# Editing a minibinder against a winged helix-turn-helix regulator

The surface covered by the binder ran across two target helices and onto the neighbouring strands, mixing hydrophobic side chains with small polar ones and an aspartate. It belonged to a winged helix-turn-helix transcriptional regulator from Jatrophihabitans.

Target: MTSPTRDSTTDRPLAELFTLIGRRWTLRILWELRERTLSFNDLRRAVGGMSQSVLVTRLTELFGAGLVADVAGGYRLTPDGESLAREIGHLDAWAARWATDR

Starting binder, 92 residues: MPAEERLELLDELLELAARGDRFSEEEFERRARRLGRFNRREYDRFLRKFLRRIERILSSDDERRARSAVRFVIELHRVFEESLRRRRRARQ

Folding the sequences together gives this model.
Amino acid sequence: MTSPTRDSTTDRPLAELFTLIGRRWTLRILWELRERTLSFNDLRRAVGGMSQSVLVTRLTELFGAGLVADVAGGYRLTPDGESLAREIGHLDAWAARWATDR
Amino acid sequence: MPAEERLELLDELLELAARGDRFSEEEFERRARRLGRFNRREYDRFLRKFLRRIERILSSDDERRARSAVRFVIELHRVFEESLRRRRRARQ
Repeated sequence: MTSPTRDSTTDRPLAELFTLIGRRWTLRILWELRERTLSFNDLRRAVGGMSQSVLVTRLTELFGAGLVADVAGGYRLTPDGESLAREIGHLDAWAARWATDR
Repeated sequence: MPAEERLELLDELLELAARGDRFSEEEFERRARRLGRFNRREYDRFLRKFLRRIERILSSDDERRARSAVRFVIELHRVFEESLRRRRRARQ
């Protein structure tokens, strides 16, 4: 790898990503925003069971990671967010096959 | 930061949030940069209290008002996180 030397365990991109998407509701929020824009209240209803304060917190994390944008009509995934959601979909399909073949 | 100062900052930021978007960038920045005196634990506690106090705005049928409140919190978080990054670099 030609990148600068890492100075801590938190410099590992994959581990940082798993920490982000491992927070409760984060994967579901990414999934619900695929290829659409949802208002705050519509997103809260689509995910279900999540409090308003938790949704705000998850949005701030996703916004800071460059995965969600604030646009007319509400929130949508950025291009990076859409790409990540596609990768998550592939992993989900892999996991389903893996669980079946066990 | 002393507890009294934290409560004063909470009230000041709540007052700005209640205005929707009727405040200047200077008014916001003057208060928000004080988040730079928080460690992570203090900020998390502050944010929980802040979100509890604006819950009615977040749950209102006025989507514009709710959206402004969410944007406000996103900007608070951005300011705090940038402050943490600056402090980390300064120690290196």

The binder lay against this surface mainly through its helices 3 and 4. Each step made one edit to the parent, the best design up to that point. All structures and effects described here were computed, and none was measured in an experiment.

## Step 1: L47->Q

Binder L47, in helix 3, had no steady contact with the target. Against the parent, the L47->Q variant lost on predicted affinity. It could not be placed reliably on the target, so contacts offered no explanation. Leucine stayed.

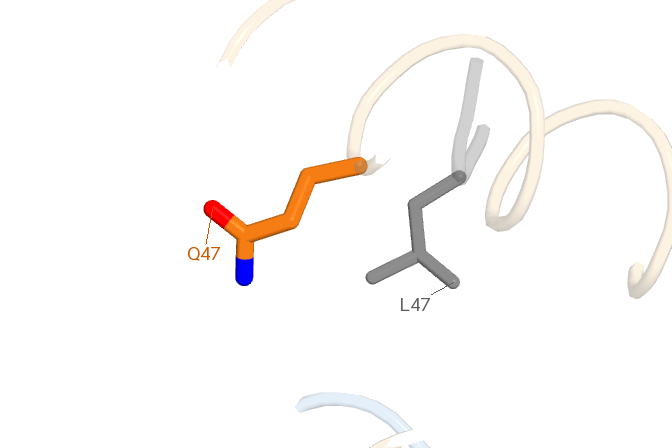
L47->Q with no target residue near enough to draw; close-ups show the old side chain gray, the new one orange and target residues blue. Here and below, any dashes link polar atoms that lie close in one sampled model; a bond that most other predictions lack is treated as absent in the text.

## Step 2: H77->R

Binder H77, in helix 4, rested against target T60. Introducing H77->R raised the predicted affinity, and the variant became the parent. The arginine itself held no steady contact. Elsewhere, binder E55 gained hydrogen bonds to target S53, while binder L58 left target V56. The benefit may therefore have been indirect, through a shift in how the binder sat.

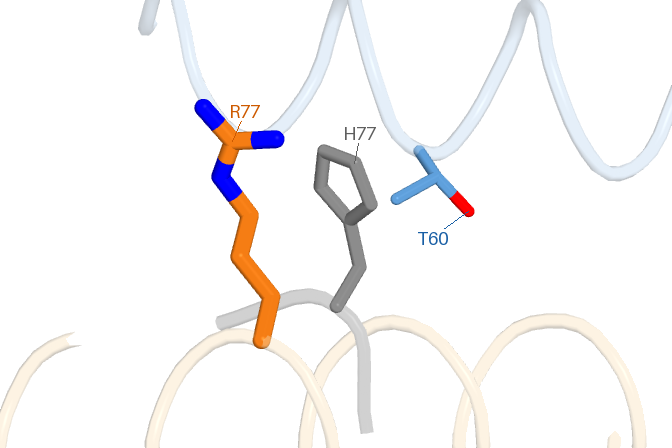
H77->R with target T60.

## Step 3: L47->Q

In the new parent, binder L47 still lacked a steady partner. For the L47->Q variant, binding was expected to be weaker than the parent's, and leucine was kept. As before, no trustworthy arrangement of the complex emerged to show why.

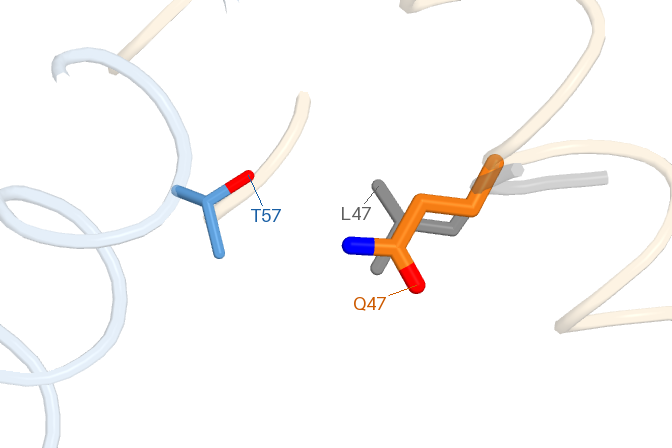
L47->Q with target T57.

## Step 4: E63->S

Binder E63, early in helix 4, lay against target S39 and F40 and hydrogen-bonded to the N41 side chain and the F40 and N41 backbone. The E63->S variant lost heavily on predicted affinity and was dropped. Its placement was uncertain. Backbone NH groups at the start of a helix, as here on the target, welcome a negative charge, which serine could not supply.

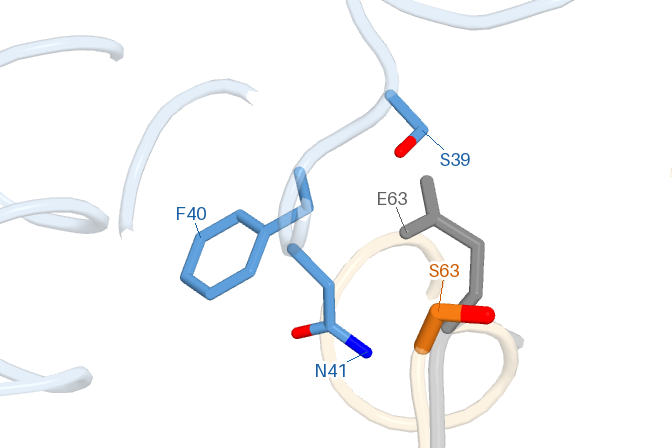
E63->S with target S39, F40 and N41.

## Step 5: V70->M

Binder V70, in helix 4, nestled among target F40, V56, L59 and Y75. Introducing V70->M lowered the modelled affinity, so valine remained. The variant found no dependable position. Methionine is also hydrophobic, but was probably too long for a hollow that valine already filled.

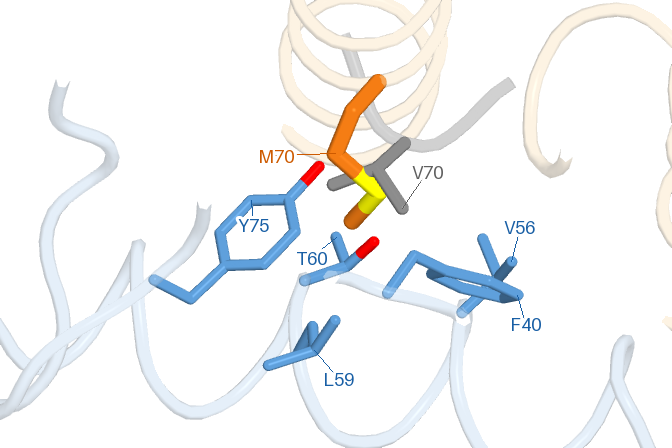
V70->M with target F40, V56, L59, T60 and Y75.

## Step 6: A66->I

Binder A66, in helix 4, touched target F40. For the A66->I variant, binding was predicted to be stronger than the parent's, and the edit was carried forward. Isoleucine kept that contact, plausibly covering more of the aromatic ring. Binder L58 now reached target F40 and V56, and binder S59 hydrogen-bonded to target Q52. In exchange, binder E55 lost its bonds to target S53, and binder E63 stopped packing against F40.

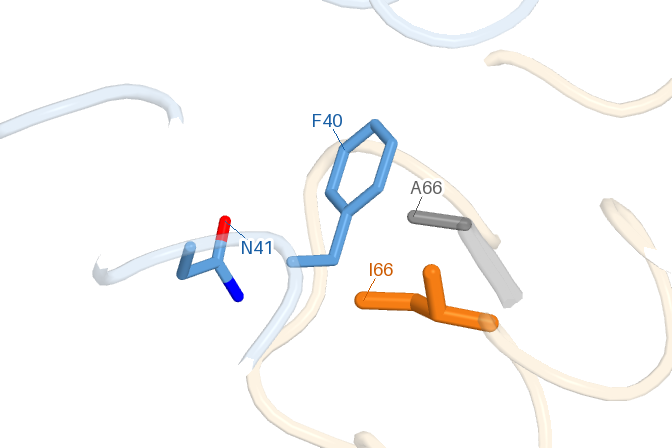
A66->I with target F40 and N41.

## Step 7: R67->W

Binder R67, in helix 4, leaned on target Y75. The R67->W variant fell far behind the parent in predicted affinity and was set aside. Its binding mode was unresolved, but a large, rigid indole may have been hard to fit beside the target's strands.

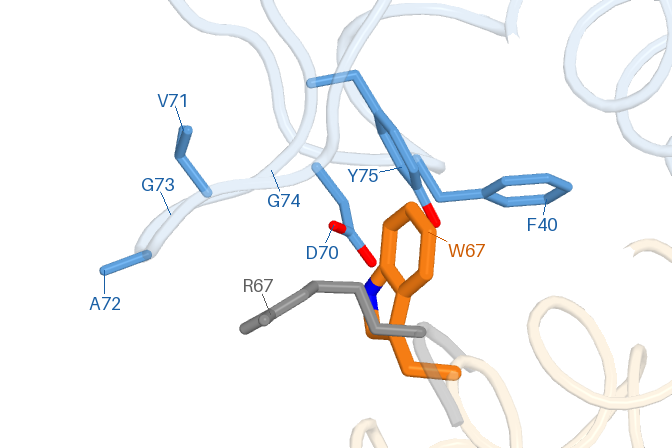
R67->W laid onto the parent's pose, with target F40 and the stretch from D70 to Y75.

## Step 8: I74->S

Binder I74, in helix 4, packed against target T60 and F63. Introducing I74->S left the computed affinity about the same, and the parent was retained. Serine touched both residues too. Binder V70 traded target Y75 for F63, binder R67 bonded to the target V71 backbone, and binder L58 left target F40. These adjustments may have offset the smaller side chain.

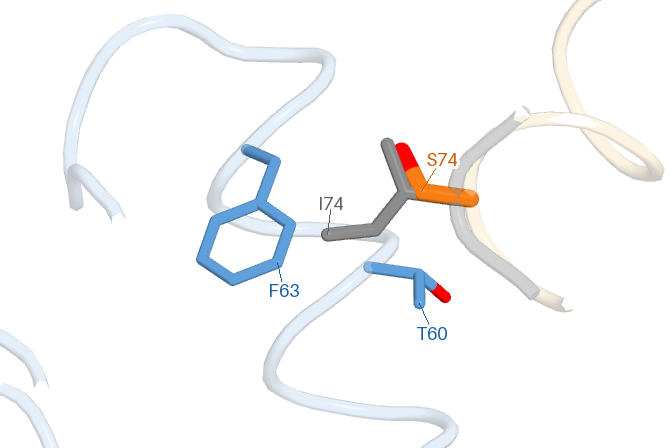
I74->S with target T60 and F63.

## Step 9: S60->L

Binder S60, in the loop between helices 3 and 4, hydrogen-bonded through its backbone to target N41. For the S60->L variant, binding was expected to be much weaker, and serine stayed. No reliable complex was obtained. Although leucine has the same backbone groups, its bulk may have crowded the target or reshaped the loop presenting them.

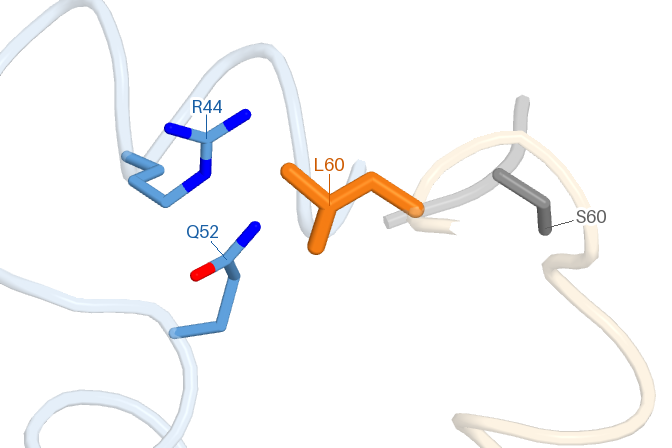
S60->L laid onto the parent's pose, with target R44 and Q52.

## Step 10: R77->Y

In the current parent, binder R77 had settled against target T60. The R77->Y variant lost badly on predicted affinity and was discarded, with its position on the target left in doubt. A stiff ring may have suited this spot less than a flexible, positive side chain, particularly with target E61 nearby.

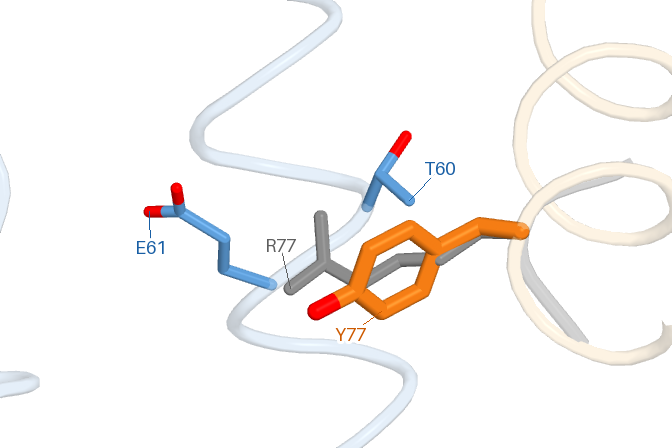
R77->Y laid onto the parent's pose, with target T60 and E61.

## Step 11: R77->W

The same arginine, lying on target T60, was next replaced by tryptophan. Introducing R77->W sharply lowered the predicted affinity, so arginine remained. Yet tryptophan still touched T60, and binder R67 gained contacts with target D70 and the V71 backbone. The contacts did not explain the loss, though histidine, tyrosine and tryptophan had now all trailed arginine, suggesting that charge or flexibility mattered.

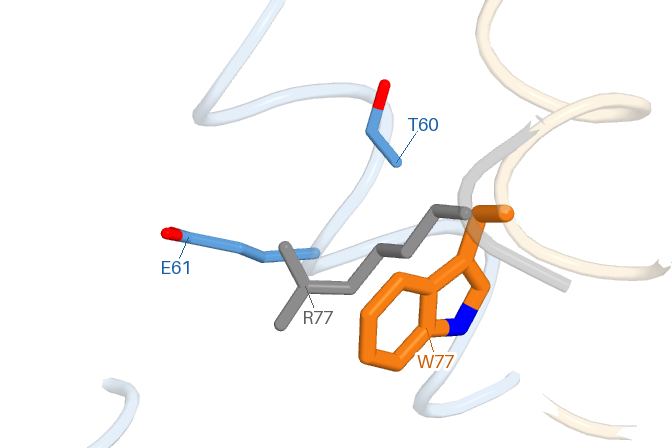
R77->W with target T60 and E61.

## Step 12: E63->I

Binder E63 now packed against and hydrogen-bonded to target S39 and N41, and still bonded to the F40 and N41 backbone. For the E63->I variant, modelled binding was far weaker than the parent's, and it was not kept. It could not be docked with confidence. A hydrocarbon side chain would presumably have left those polar groups without a partner.

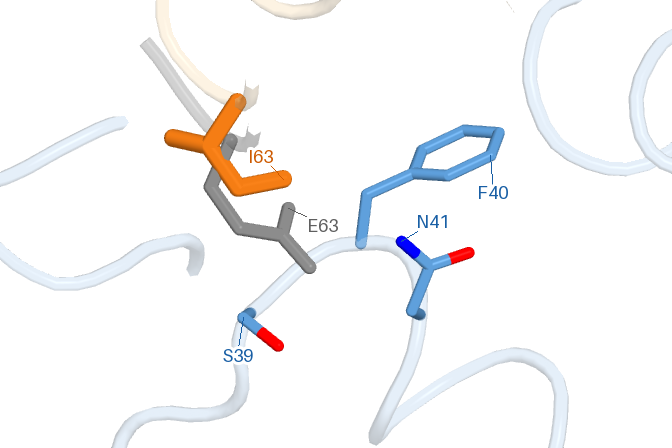
E63->I laid onto the parent's pose, with target S39, F40 and N41.

## Step 13: L58->Q

Binder L58, in helix 3, sat against target F40, Q52 and V56. Against the parent, the L58->Q variant lost by a wide margin on predicted affinity and was dropped. Glutamine made no lasting contact. Binder E55 bonded to target S51 and the S53 backbone, and the binder I54 backbone to target Q52, while binder E63 lost its bond to target S39. The new polar contacts apparently could not replace leucine's packing.

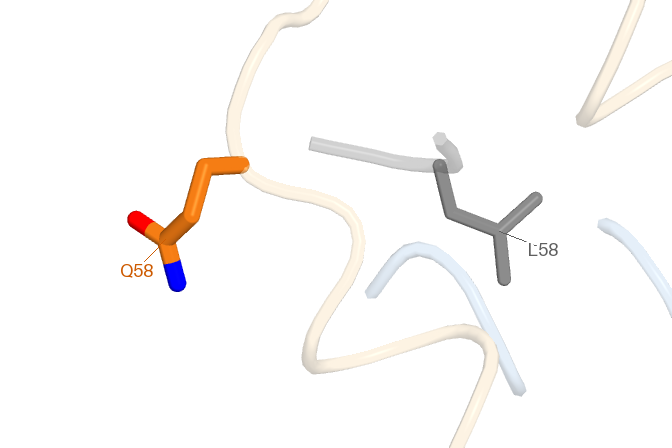
L58->Q with the parent binder laid onto the variant's pose and no target residue near enough to draw.

## Step 14: L58->M

Methionine was then tried in place of the leucine that touched target F40, Q52 and V56. Introducing L58->M greatly lowered the computed affinity, and leucine stayed. Methionine reached the same residues, and binder R67 added a bond to the target V71 backbone, so the contacts left the loss unexplained. Leucine's branched shape may have mattered as well as its hydrophobicity.

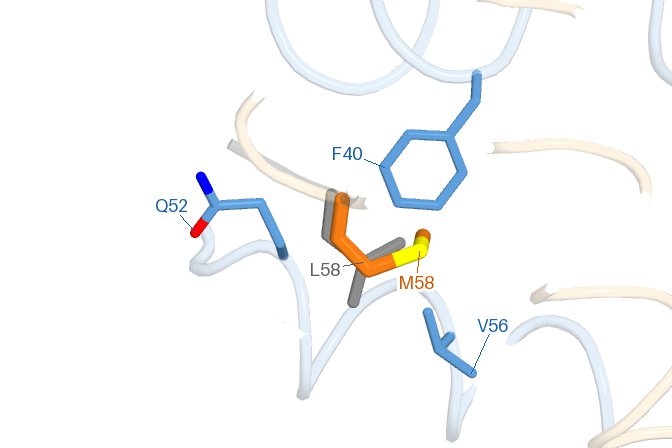
L58->M with target F40, Q52 and V56, the parent binder laid onto the variant's pose.

## Step 15: L58->E

This edit put a charge where binder L58 met target F40, Q52 and V56. For the L58->E variant, binding was expected to be weaker, and the parent stood. Glutamate had no steady partner, and binder I54 and E55 formed the same bonds as in the glutamine variant. Binder S59 and S60 lost their bonds to target Q52 and N41, respectively. Lost packing was again the likely cause, though it was unclear why glutamate cost less than glutamine or methionine.

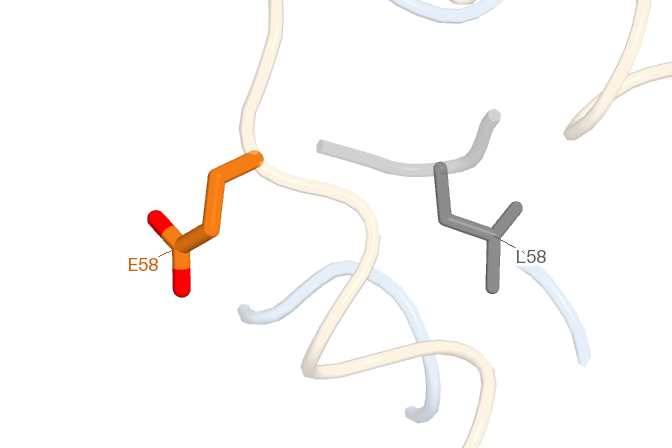
L58->E with the parent binder laid onto the variant's pose and no target residue close enough to show.

## Step 16: R67->H

Binder R67 still rested on target Y75. The R67->H variant roughly tied with the parent on predicted affinity and was not adopted. Histidine kept the Y75 contact, and it both touched and hydrogen-bonded to target D70. A small polar ring seemed to fit where tryptophan had not, although the added bond brought no clear gain.

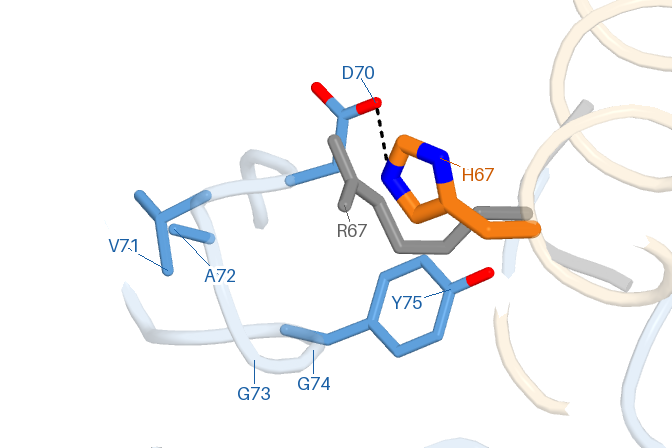
R67->H with the target stretch from D70 to Y75.

## Step 17: E63->F

Phenylalanine replaced the binder glutamate that was hydrogen-bonded to target S39, F40 and N41. Introducing E63->F cut the predicted affinity steeply, so glutamate remained. The model gave no convincing placement. Even with target F40 close by, a nonpolar ring was probably no substitute for a carboxylate.

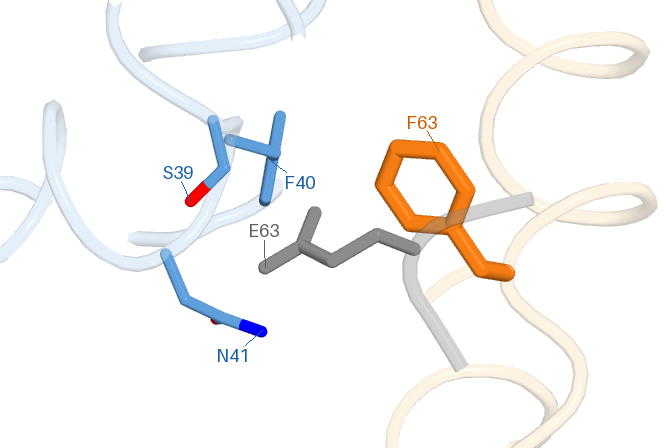
E63->F laid onto the parent's pose, with target S39, F40 and N41.

## Step 18: L47->Y

In this parent, binder L47 just grazed target T57. For the L47->Y variant, binding was predicted to be much stronger, and it became the parent. Tyrosine packed against T57 and hydrogen-bonded to it, while binder L58 gave up target F40. A long, rigid ring tipped with a hydroxyl probably bridged a gap that leucine hardly spanned. Glutamine's earlier showing suggested that polarity alone was not enough.

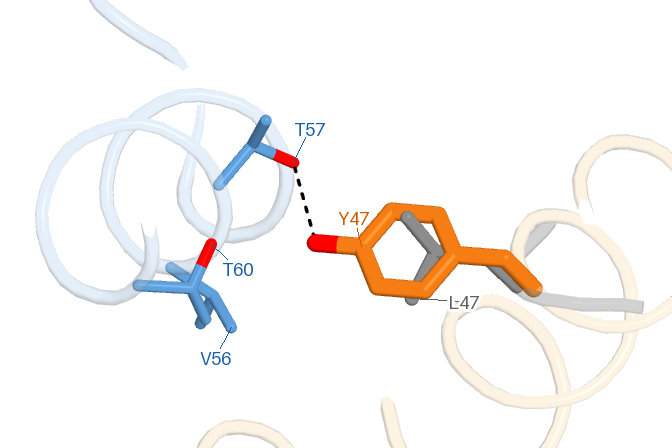
L47->Y with target V56, T57 and T60.

## Step 19: E63->D

Binder E63 still held its hydrogen bonds to target S39, N41 and the F40 and N41 backbone. Against the parent, the E63->D variant about tied on predicted affinity, and glutamate was kept. The shorter aspartate only brushed S39 and N41. Since serine, isoleucine and phenylalanine had all fared much worse, negative charge may have counted for more than the exact hydrogen bonds.

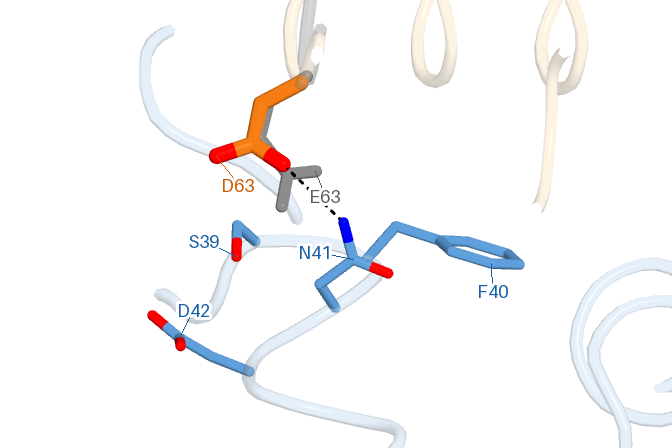
E63->D with target S39, F40, N41 and D42.

## The final design

The best design overall carried H77->R, A66->I and L47->Y. Its interface was modelled with confidence, and it was predicted to bind far better than the starting binder.

Final binder: MPAEERLELLDELLELAARGDRFSEEEFERRARRLGRFNRREYDRFYRKFLRRIERILSSDDERRIRSAVRFVIELRRVFEESLRRRRRARQ

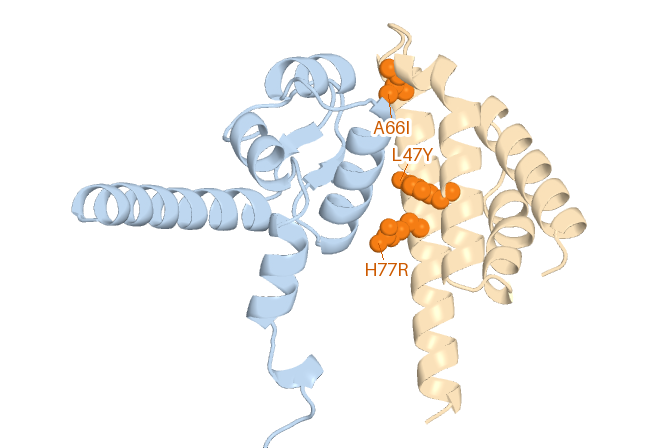
The final complex, with the target pale blue, the binder pale orange and the side chains that differ from the start as orange spheres.

## What this target wants from a binder

The predictions favored closely fitted hydrophobic side chains at the centre: binder L58 on target Q52 and V56, I66 on target F40, and V70 on target F40 and Y75. They disfavored methionine at 58 or 70 and polar replacements at 58. Binder L51 and V73 also packed around target V56, and R71 formed a salt bridge with target D70, but these positions were never varied.

Around that centre, the predictions favored tyrosine at binder position 47, reaching target T57, and an acidic residue at 63, facing target S39 to N41. Serine or a hydrophobic residue at 63 was best avoided, as was glutamine at 47. Serine was preferred to leucine at binder position 60, whose backbone met target N41, and arginine to aromatic rings at 77, even without a steady contact in the final model. There was more latitude at binder position 74, which took isoleucine or serine, and at 67, which took arginine or histidine but not tryptophan.